# Side-chain variants of a nanobody against a putative bacterial transcriptional regulator

A largely helical surface that mixes acidic, basic and nonpolar side chains poses a chemical problem: a binder must cover the exposed hydrocarbon without stranding nearby charges away from water. The site considered here, on a putative transcriptional regulator from bacteria, was such a surface, and the binder was a 119-residue nanobody (VHH). All structures were computed, so every effect on binding should be read as a prediction, not a measurement.

Target sequence: MDLIEIFKALGDENRIRILNLLIRQELCVCEIETVLDMTQSNASRHLNKLKSAGVITSEKKSQWVYYRVDNKFIEENNLLYEFIKNKMDENTQLLKDVERFKKYKNSNFTCEQLREDKSQVLKYLQGQCEKTKNEN

Starting nanobody: QVQLVETGGGLVQPGGSLRLSCAASGFVFRFFSMGWARQVPGKGLEWVSRITDNGDAYYQDSVKGRFTISRDNAKSTVYLQMNSLKPEDTAVYYCAKLFGEYEGAVDLWGQGTQVTVSS

A model of the two together, with the target as the first chain:
């Protein structure tokens, strides 16, 4: 991995916000859009920059592409990775992003549901719709 | 050579205790959440407990107050202290290296250790 390309990839607020989520769970672009309130084109562009620098990797699962932090990046740059994680825990915006992510994660919505009907997902996240036990 | 090796299973009477250990190697242990799941006879795999890289612990409701997960980063080991064991705790217990903070993202499973609670 190229040291300069790593720092160029990490030197952006939106890419740091994306990385903060991808440390916690693999996500598709739709989930990143929803949690961080980004357009699809903006999220995709930043994901490509992080992937090109070797910070994140992707895998196709079923019909969706999921992104995560690359284990090789962590292994080869463990001191840098630890520094980034510690600084993220001190940053107010990044902590707010984690709180939004936890609310989203507790909803159990998937990439497919986000693509099909965002208004239903938003309604569920606001606590307006509950599953009944009789339907399970 | 990423490896998880569980030990500490066995046969115990109801009300007894066991301590499971999971020794990890081949990855930078301190960066990863770890967890325990169990395969109960006649049922699927179910989540038991997880511990984040920061040491925050989470438990299935049926084991809260009886089980304690812990980690020792210097030894690259995660533990599950199981107290007040019940026959329904009988299962094969698996250690897991988690990706992220949630039980649904498992990078690697151990081979498992049998826990049998029976008089």
């Amino acid at each position: 991995m190229d040291l300069i390309e790593i720092f160029k990839a990490l030197g952006d607020e939106n890419r740091i916000r994306i990385l903060n989520l991808l440390i916690r769970q693999e996500l598709c672009v739709c989930e990143i859009e929803t949690v961080l309130d980004m357009t699809q084109s903006n999220a995709s562009r930043h994901l490509n920059k992080l992937k090109s620098a070797g910070v994140i990797t992707s895998e196709k699962k079923s019909q969706w592409v999921y992104y995560r932090v690359d284990n090789k990046f962590i292994e080869e740059n463990n001191l840098l990775y630890e520094f980034i994680k510690n600084k993220m825990d001190e940053n107010t915006q990044l902590l707010k992003d984690v709180e939004r992510f936890k609310k989203y994660k507790n909803s159990n919505f998937t990439c497919e549901q986000l693509r099909e009907d965002k208004s239903q997902v938003l309604k569920y996240l606001q606590g307006q719709c509950e599953k009944t036990k009789n339907e399970n | 050579q990423v490896q998880l090796v569980e030990t500490g299973g066995g046969l115990v009477q109801p009300g007894g205790s066991l301590r499971l250990s999971c020794a990890a190697s081949g990855f930078v242990f301190r960066f990863f959440s770890m967890g325990w799941a169990r395969q109960v006879p006649g049922k699927g795999l179910e989540w038991v407990s997880r511990i984040t890289d920061n040491g925050d612990a989470y438990y299935q409701d049926s084991v809260k107050g009886r089980f304690t997960i812990s980690r020792d980063n210097a030894k690259s080991t995660v533990y599950l202290q199981m107290n007040s064991l019940k026959p329904e705790d009988t299962a094969v217990y698996y250690c897991a290296k988690l990706f992220g903070e949630y039980e649904g993202a498992v990078d690697l499973w151990g081979q498992g250790t049998q826990v049998t609670v029976s008089s």

Numbering runs sequentially along each chain and follows no antibody scheme. In the starting model, binder CDR1 placed Arg30 in a salt bridge with target Glu82, Phe31 against target Ile74, Asn78, Tyr81 and Glu82, and Phe32 against target Ile74. Asp53 of CDR2 paired with target Lys85.

In CDR3, Phe99 rested on target Gln25 and Arg68, Tyr102 lay against target Phe101 and Lys105, and Asp107 formed a salt bridge with target Arg68. Binder Glu101 engaged target Arg24 through charge, packing and a hydrogen bond between backbones. Each variant was built on, and compared with, the best design at that point, called the incumbent.

## 1. p.Gly26Leu

The p.Gly26Leu variant ranked far lower than the starting design and was set aside. Binder Gly26, in CDR1, had no persistent target contact, yet the leucine variant could not be placed reliably. The contacts did not explain this, although glycine may have allowed a loop conformation that leucine disfavored.

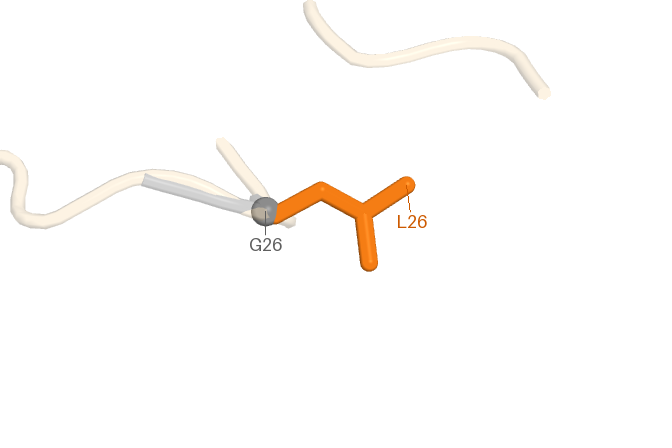
The p.Gly26Leu variant laid onto the earlier pose, with the old side chain in gray and the new in orange; target residues, blue in close-ups, were too distant to draw. In every panel, a dashed line is a polar contact in that particular model; the text counts only contacts that most of the models share.

## 2. p.Phe31His

Predicted affinity decreased sharply with p.Phe31His, and the swap was not kept. The CDR1 phenylalanine had lain against target Ile74, Asn78, Tyr81 and Glu82, whereas histidine gave no dependable binding geometry. Imidazole is aromatic but much more polar than a phenyl ring, and removing its water on this helical patch may have been too costly.

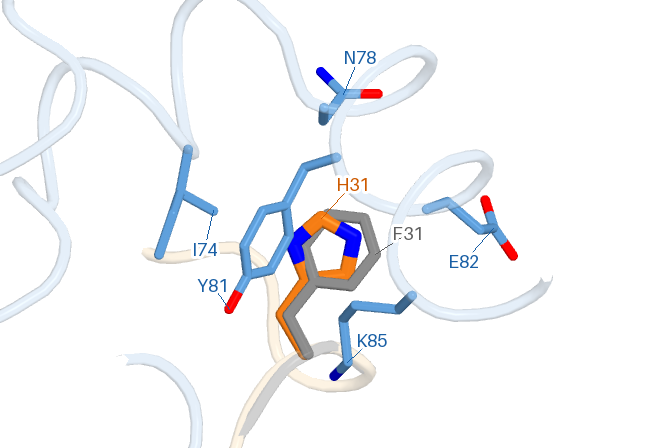
The p.Phe31His variant laid onto the earlier pose, beside target Ile74, Asn78, Tyr81 and Glu82.

## 3. p.Phe99Val

The CDR3 swap p.Phe99Val was computed to be strongly unfavorable, leaving the incumbent unchanged. Binder Phe99 had leaned on Gln25 in a target loop and Arg68 in a target strand; with valine, the arrangement of the complex became uncertain. A short, branched side chain probably lacked the reach and flat face to cover these long residues.

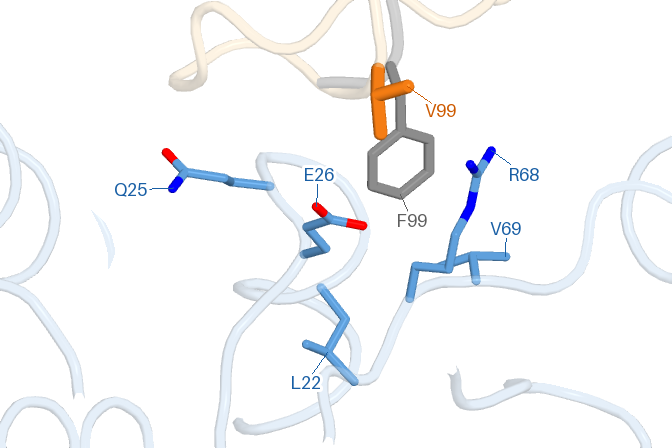
The p.Phe99Val variant overlaid on the earlier pose, near target Gln25, Glu26, Arg68 and Val69.

## 4. p.Phe31Val

With p.Phe31Val, predicted affinity increased, and the variant became the incumbent. Valine retained the contacts with target Ile74 and Glu82 but gave up those with Asn78 and Tyr81. Nearby, binder Val28 came to rest against target Glu75 and Asn78, and binder Arg30 gained a hydrogen bond to that asparagine. A smaller residue that remained nonpolar apparently let the rest of CDR1 settle against the target.

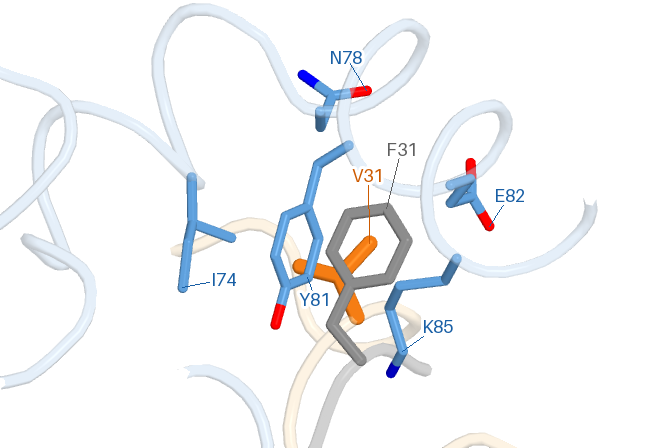
The p.Phe31Val swap, with target Ile74, Asn78, Tyr81, Glu82 and Lys85.

## 5. p.Phe32Tyr

The p.Phe32Tyr variant ranked higher, and the swap was carried forward alongside Val31. In the incumbent, Phe32 of CDR1 had touched target Asn71, Ile74 and Glu75. Tyrosine stayed against Ile74 and Glu75 and added a hydrogen bond to the latter. Its hydroxyl plausibly supplied a donor for the target carboxylate while the ring continued to cover the isoleucine.

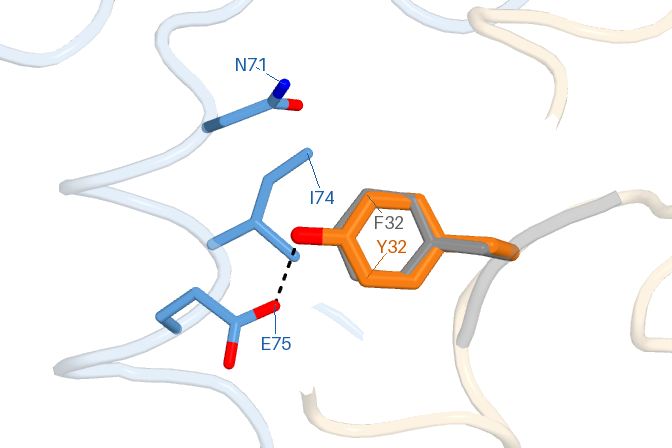
The p.Phe32Tyr swap, with target Asn71, Ile74 and Glu75.

## 6. p.Val31Tyr

A large decrease in predicted affinity followed p.Val31Tyr, so valine was retained. In the updated incumbent, binder Val31 sat against target Tyr81, but the tyrosine variant had no well-defined placement. Added bulk and a polar hydroxyl may together have prevented CDR1 from seating, consistent with the earlier preference for a compact nonpolar residue.

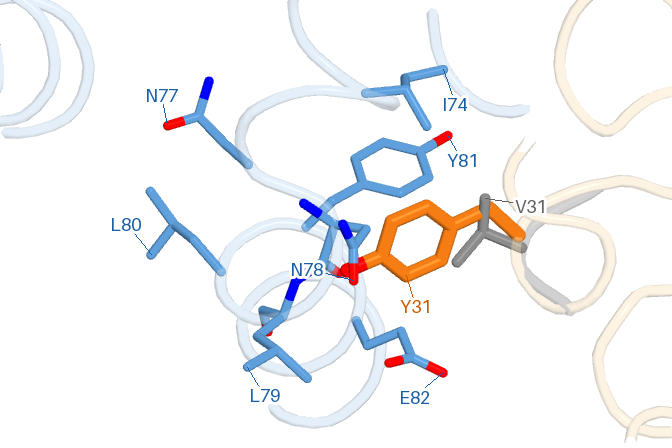
The p.Val31Tyr variant laid onto the earlier pose, among target residues including Ile74, Asn78, Tyr81 and Glu82.

## 7. p.Asp107Glu

The p.Asp107Glu variant ranked far lower and was discarded. Asp107 of CDR3 had combined a salt bridge to target Arg68 with a hydrogen bond to target Asn71. Glutamate preserved the charge, yet no trustworthy complex emerged. Its extra methylene may have misplaced the carboxylate, although the contacts alone did not account for so large an effect.

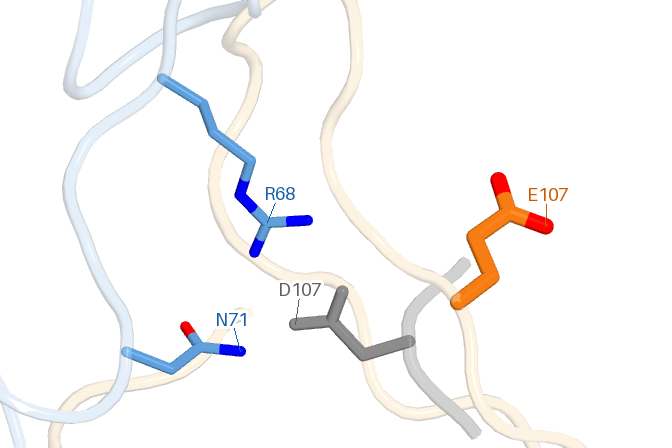
The p.Asp107Glu variant overlaid on the earlier pose, with target Arg68 and Asn71.

## 8. p.Arg30Gly

Predicted affinity decreased steeply with p.Arg30Gly, and the incumbent stood. The CDR1 arginine had hydrogen-bonded to target Asn78 and paired with Glu82, whereas glycine made no lasting contact and the nanobody shifted. Binder Val31 now met target Glu75 and Asn78, and binder Tyr32 bonded to the backbone of target Asn71. However, binder Val28 lost its backbone hydrogen bond to target Glu75 and its contact with Asn78, and binder Asp53 separated from target Lys85. The arginine therefore seemed to help position its neighbors.

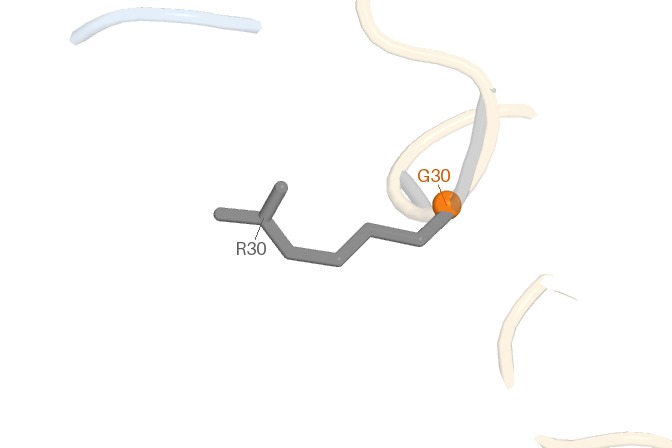
The p.Arg30Gly swap, with the old binder laid onto the new pose and no target residue near enough to draw.

## 9. p.Tyr102Trp

The p.Tyr102Trp swap was computed to be unfavorable and was not adopted. Tyr102 of CDR3 had lain against target Arg24, Phe101 and Lys105. Tryptophan kept these partners, reached target Val98 and Lys102, and formed a main-chain hydrogen bond with the backbone of target Arg24. The contacts did not explain the decline, and a wider footprint evidently did not guarantee a better fit.

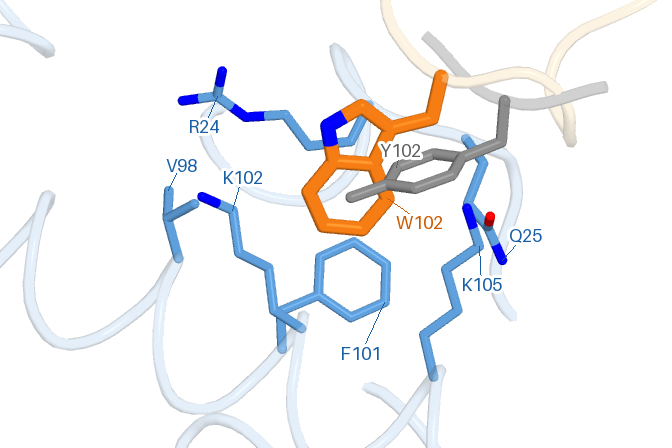
The p.Tyr102Trp swap, with target Arg24, Val98, Phe101, Lys102 and Lys105.

## 10. p.Phe99Leu

The p.Phe99Leu variant ranked lower, so phenylalanine stayed. In the incumbent, the CDR3 ring covered target Gln25, Glu26, Arg68 and Val69; leucine only grazed target Ile23, Arg68 and Asn71. Binder Asp107 lost its salt bridge to target Arg68, binder Tyr102 exchanged target Lys105 for Lys102, and binder Glu103 paired with target Lys105. Together with the valine result, this suggested that hydrophobicity alone could not replace the broad aromatic face.

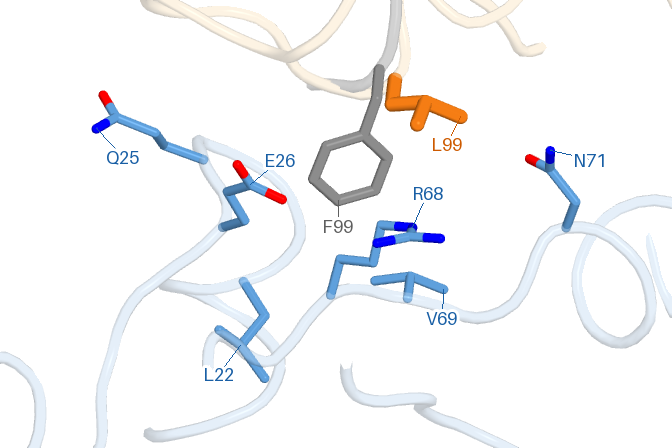
The p.Phe99Leu swap, with target Gln25, Glu26, Arg68, Val69 and Asn71.

## 11. p.Val31Glu

The swap p.Val31Glu was computed to be highly unfavorable and was dropped. Binder Val31 had offered a nonpolar surface to target Tyr81, while the glutamate variant found no reliable orientation. A carboxylate here would probably have been partly buried near target Glu82, adding charge repulsion to the cost of shedding water.

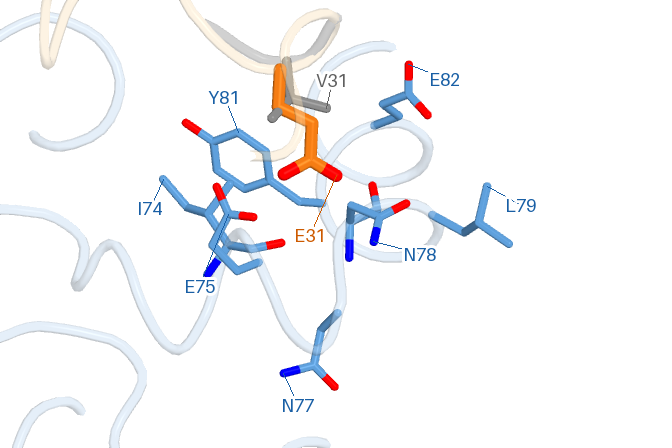
The p.Val31Glu variant laid onto the earlier pose, near target Ile74, Glu75, Asn78, Tyr81 and Glu82.

## 12. p.Asp107Tyr

With p.Asp107Tyr, predicted affinity decreased, and aspartate was kept. The CDR3 tyrosine rested against target Asn71 but reproduced neither the hydrogen bond to it nor the salt bridge to target Arg68. Binder Tyr32 gained its own hydrogen bond to target Asn71, which apparently did not compensate. The penalty was milder than with glutamate, so charge was unlikely to be the only requirement.

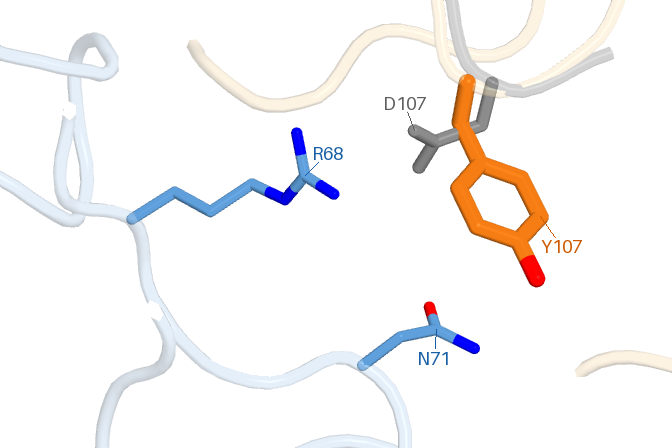
The p.Asp107Tyr swap, with target Arg68 and Asn71.

## 13. p.Arg30Ser

The p.Arg30Ser variant ranked far lower and did not replace the incumbent. Serine formed no stable target contact, forfeiting the CDR1 arginine's links to target Asn78 and Glu82. Packing was also lost between binder Val28 and target Asn78, and between binder Glu101 and target Arg24. Binder Asp53 now lay close to the like-charged target Glu82. Both arginine's length and its positive charge probably mattered, and neither serine nor glycine supplied them.

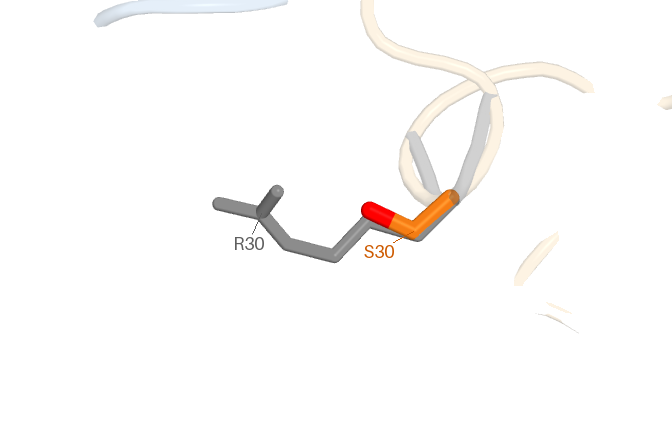
The p.Arg30Ser swap, with the old binder overlaid on the new pose and no target residue within drawing distance.

## 14. p.Tyr102Leu

A decrease in predicted affinity accompanied p.Tyr102Leu, and tyrosine remained. The CDR3 leucine still touched target Phe101 and made a backbone-to-backbone hydrogen bond with target Arg24, but lacked tyrosine's packing against target Arg24 and Lys105. Since tryptophan had also ranked lower, tyrosine's size and shape appeared to suit these long basic side chains best of those tried.

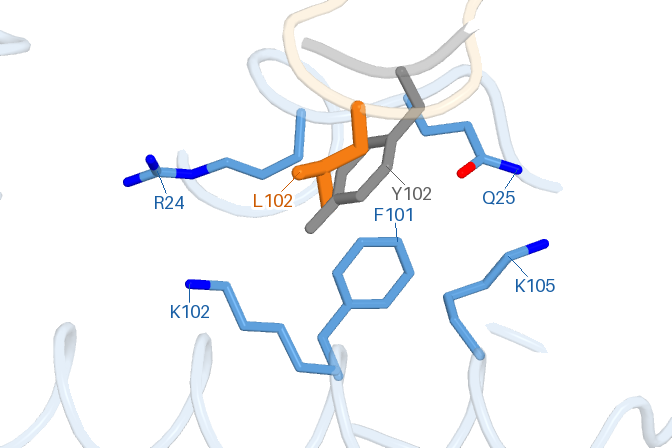
The p.Tyr102Leu swap, with target Arg24, Phe101, Lys102 and Lys105.

## 15. p.Val28Ile

Predicted affinity was essentially unchanged by p.Val28Ile, and the incumbent was retained. Either CDR1 residue made a backbone hydrogen bond to target Glu75 and lay against Glu75 and Asn78. Both are β-branched and nonpolar, and the extra carbon seemed to find neither a new partner nor an obstacle.

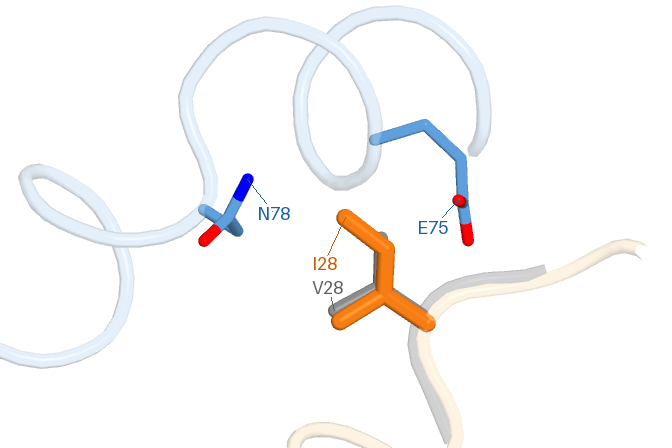
The p.Val28Ile swap, with target Glu75 and Asn78.

## 16. p.Ala105Ser

The p.Ala105Ser swap was computed to be favorable and was adopted. Ala105 of CDR3 had no consistent target contact, and serine only brushed target Arg24 and Gln25. A hydroxyl may have suited this polar edge or steadied the loop, but such light contact left the reason unresolved.

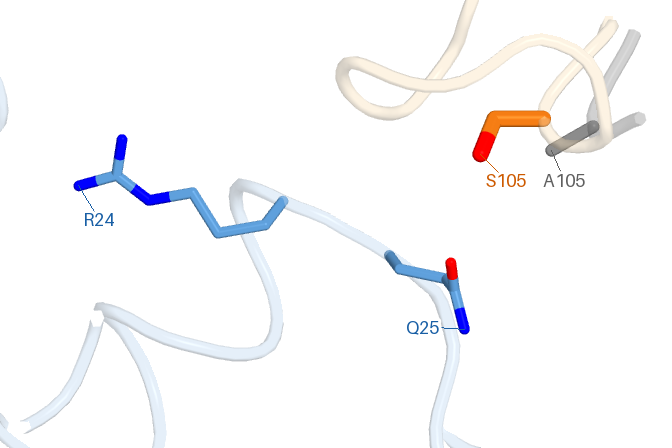
The p.Ala105Ser swap, with target Arg24 and Gln25.

## Final design and predicted preferences of the site

The best design overall was p.Phe31Val + p.Phe32Tyr + p.Ala105Ser. It ranked far higher than the start, and its interface was predicted with moderate confidence.

Final nanobody: QVQLVETGGGLVQPGGSLRLSCAASGFVFRVYSMGWARQVPGKGLEWVSRITDNGDAYYQDSVKGRFTISRDNAKSTVYLQMNSLKPEDTAVYYCAKLFGEYEGSVDLWGQGTQVTVSS

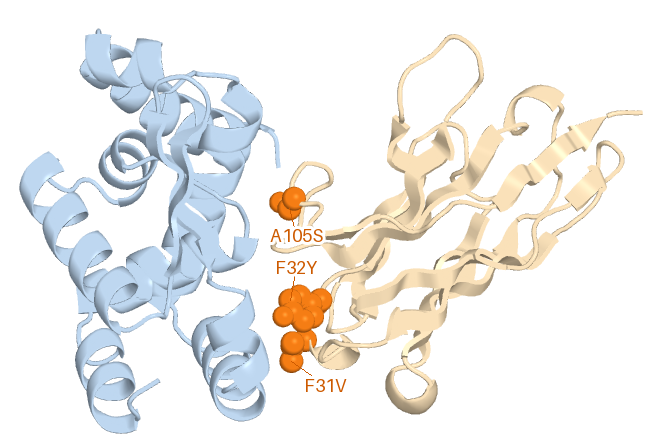
The whole final complex, with the target in pale blue, the binder in pale orange and side chains that differ from the start as orange spheres.

Against the target's helical stretch from Ile74 to Glu82, the predictions favored a CDR1 with arginine at 30 to reach target Asn78 and Glu82, a compact nonpolar valine at 31, and tyrosine at 32 to hydrogen-bond with target Glu75. Binder position 28 accepted valine or isoleucine.

In CDR3, they favored phenylalanine at 99 over target Glu26 and Arg68, tyrosine at 102 against target Arg24, Phe101 and Lys105, and aspartate at 107 to link target Arg68 and Asn71. Serine was preferred to alanine at binder position 105. Binder Asp53 and Glu101 paired with target Lys85 and Arg24, respectively, but were never varied.

The predictions argued against giving the binder leucine in place of Gly26, short residues at 30, bulky or polar residues at 31, aliphatic residues at 99, tryptophan or leucine at 102, and tyrosine or even glutamate at 107. Overall, they favored side chains matched to this surface in length and shape as well as in charge.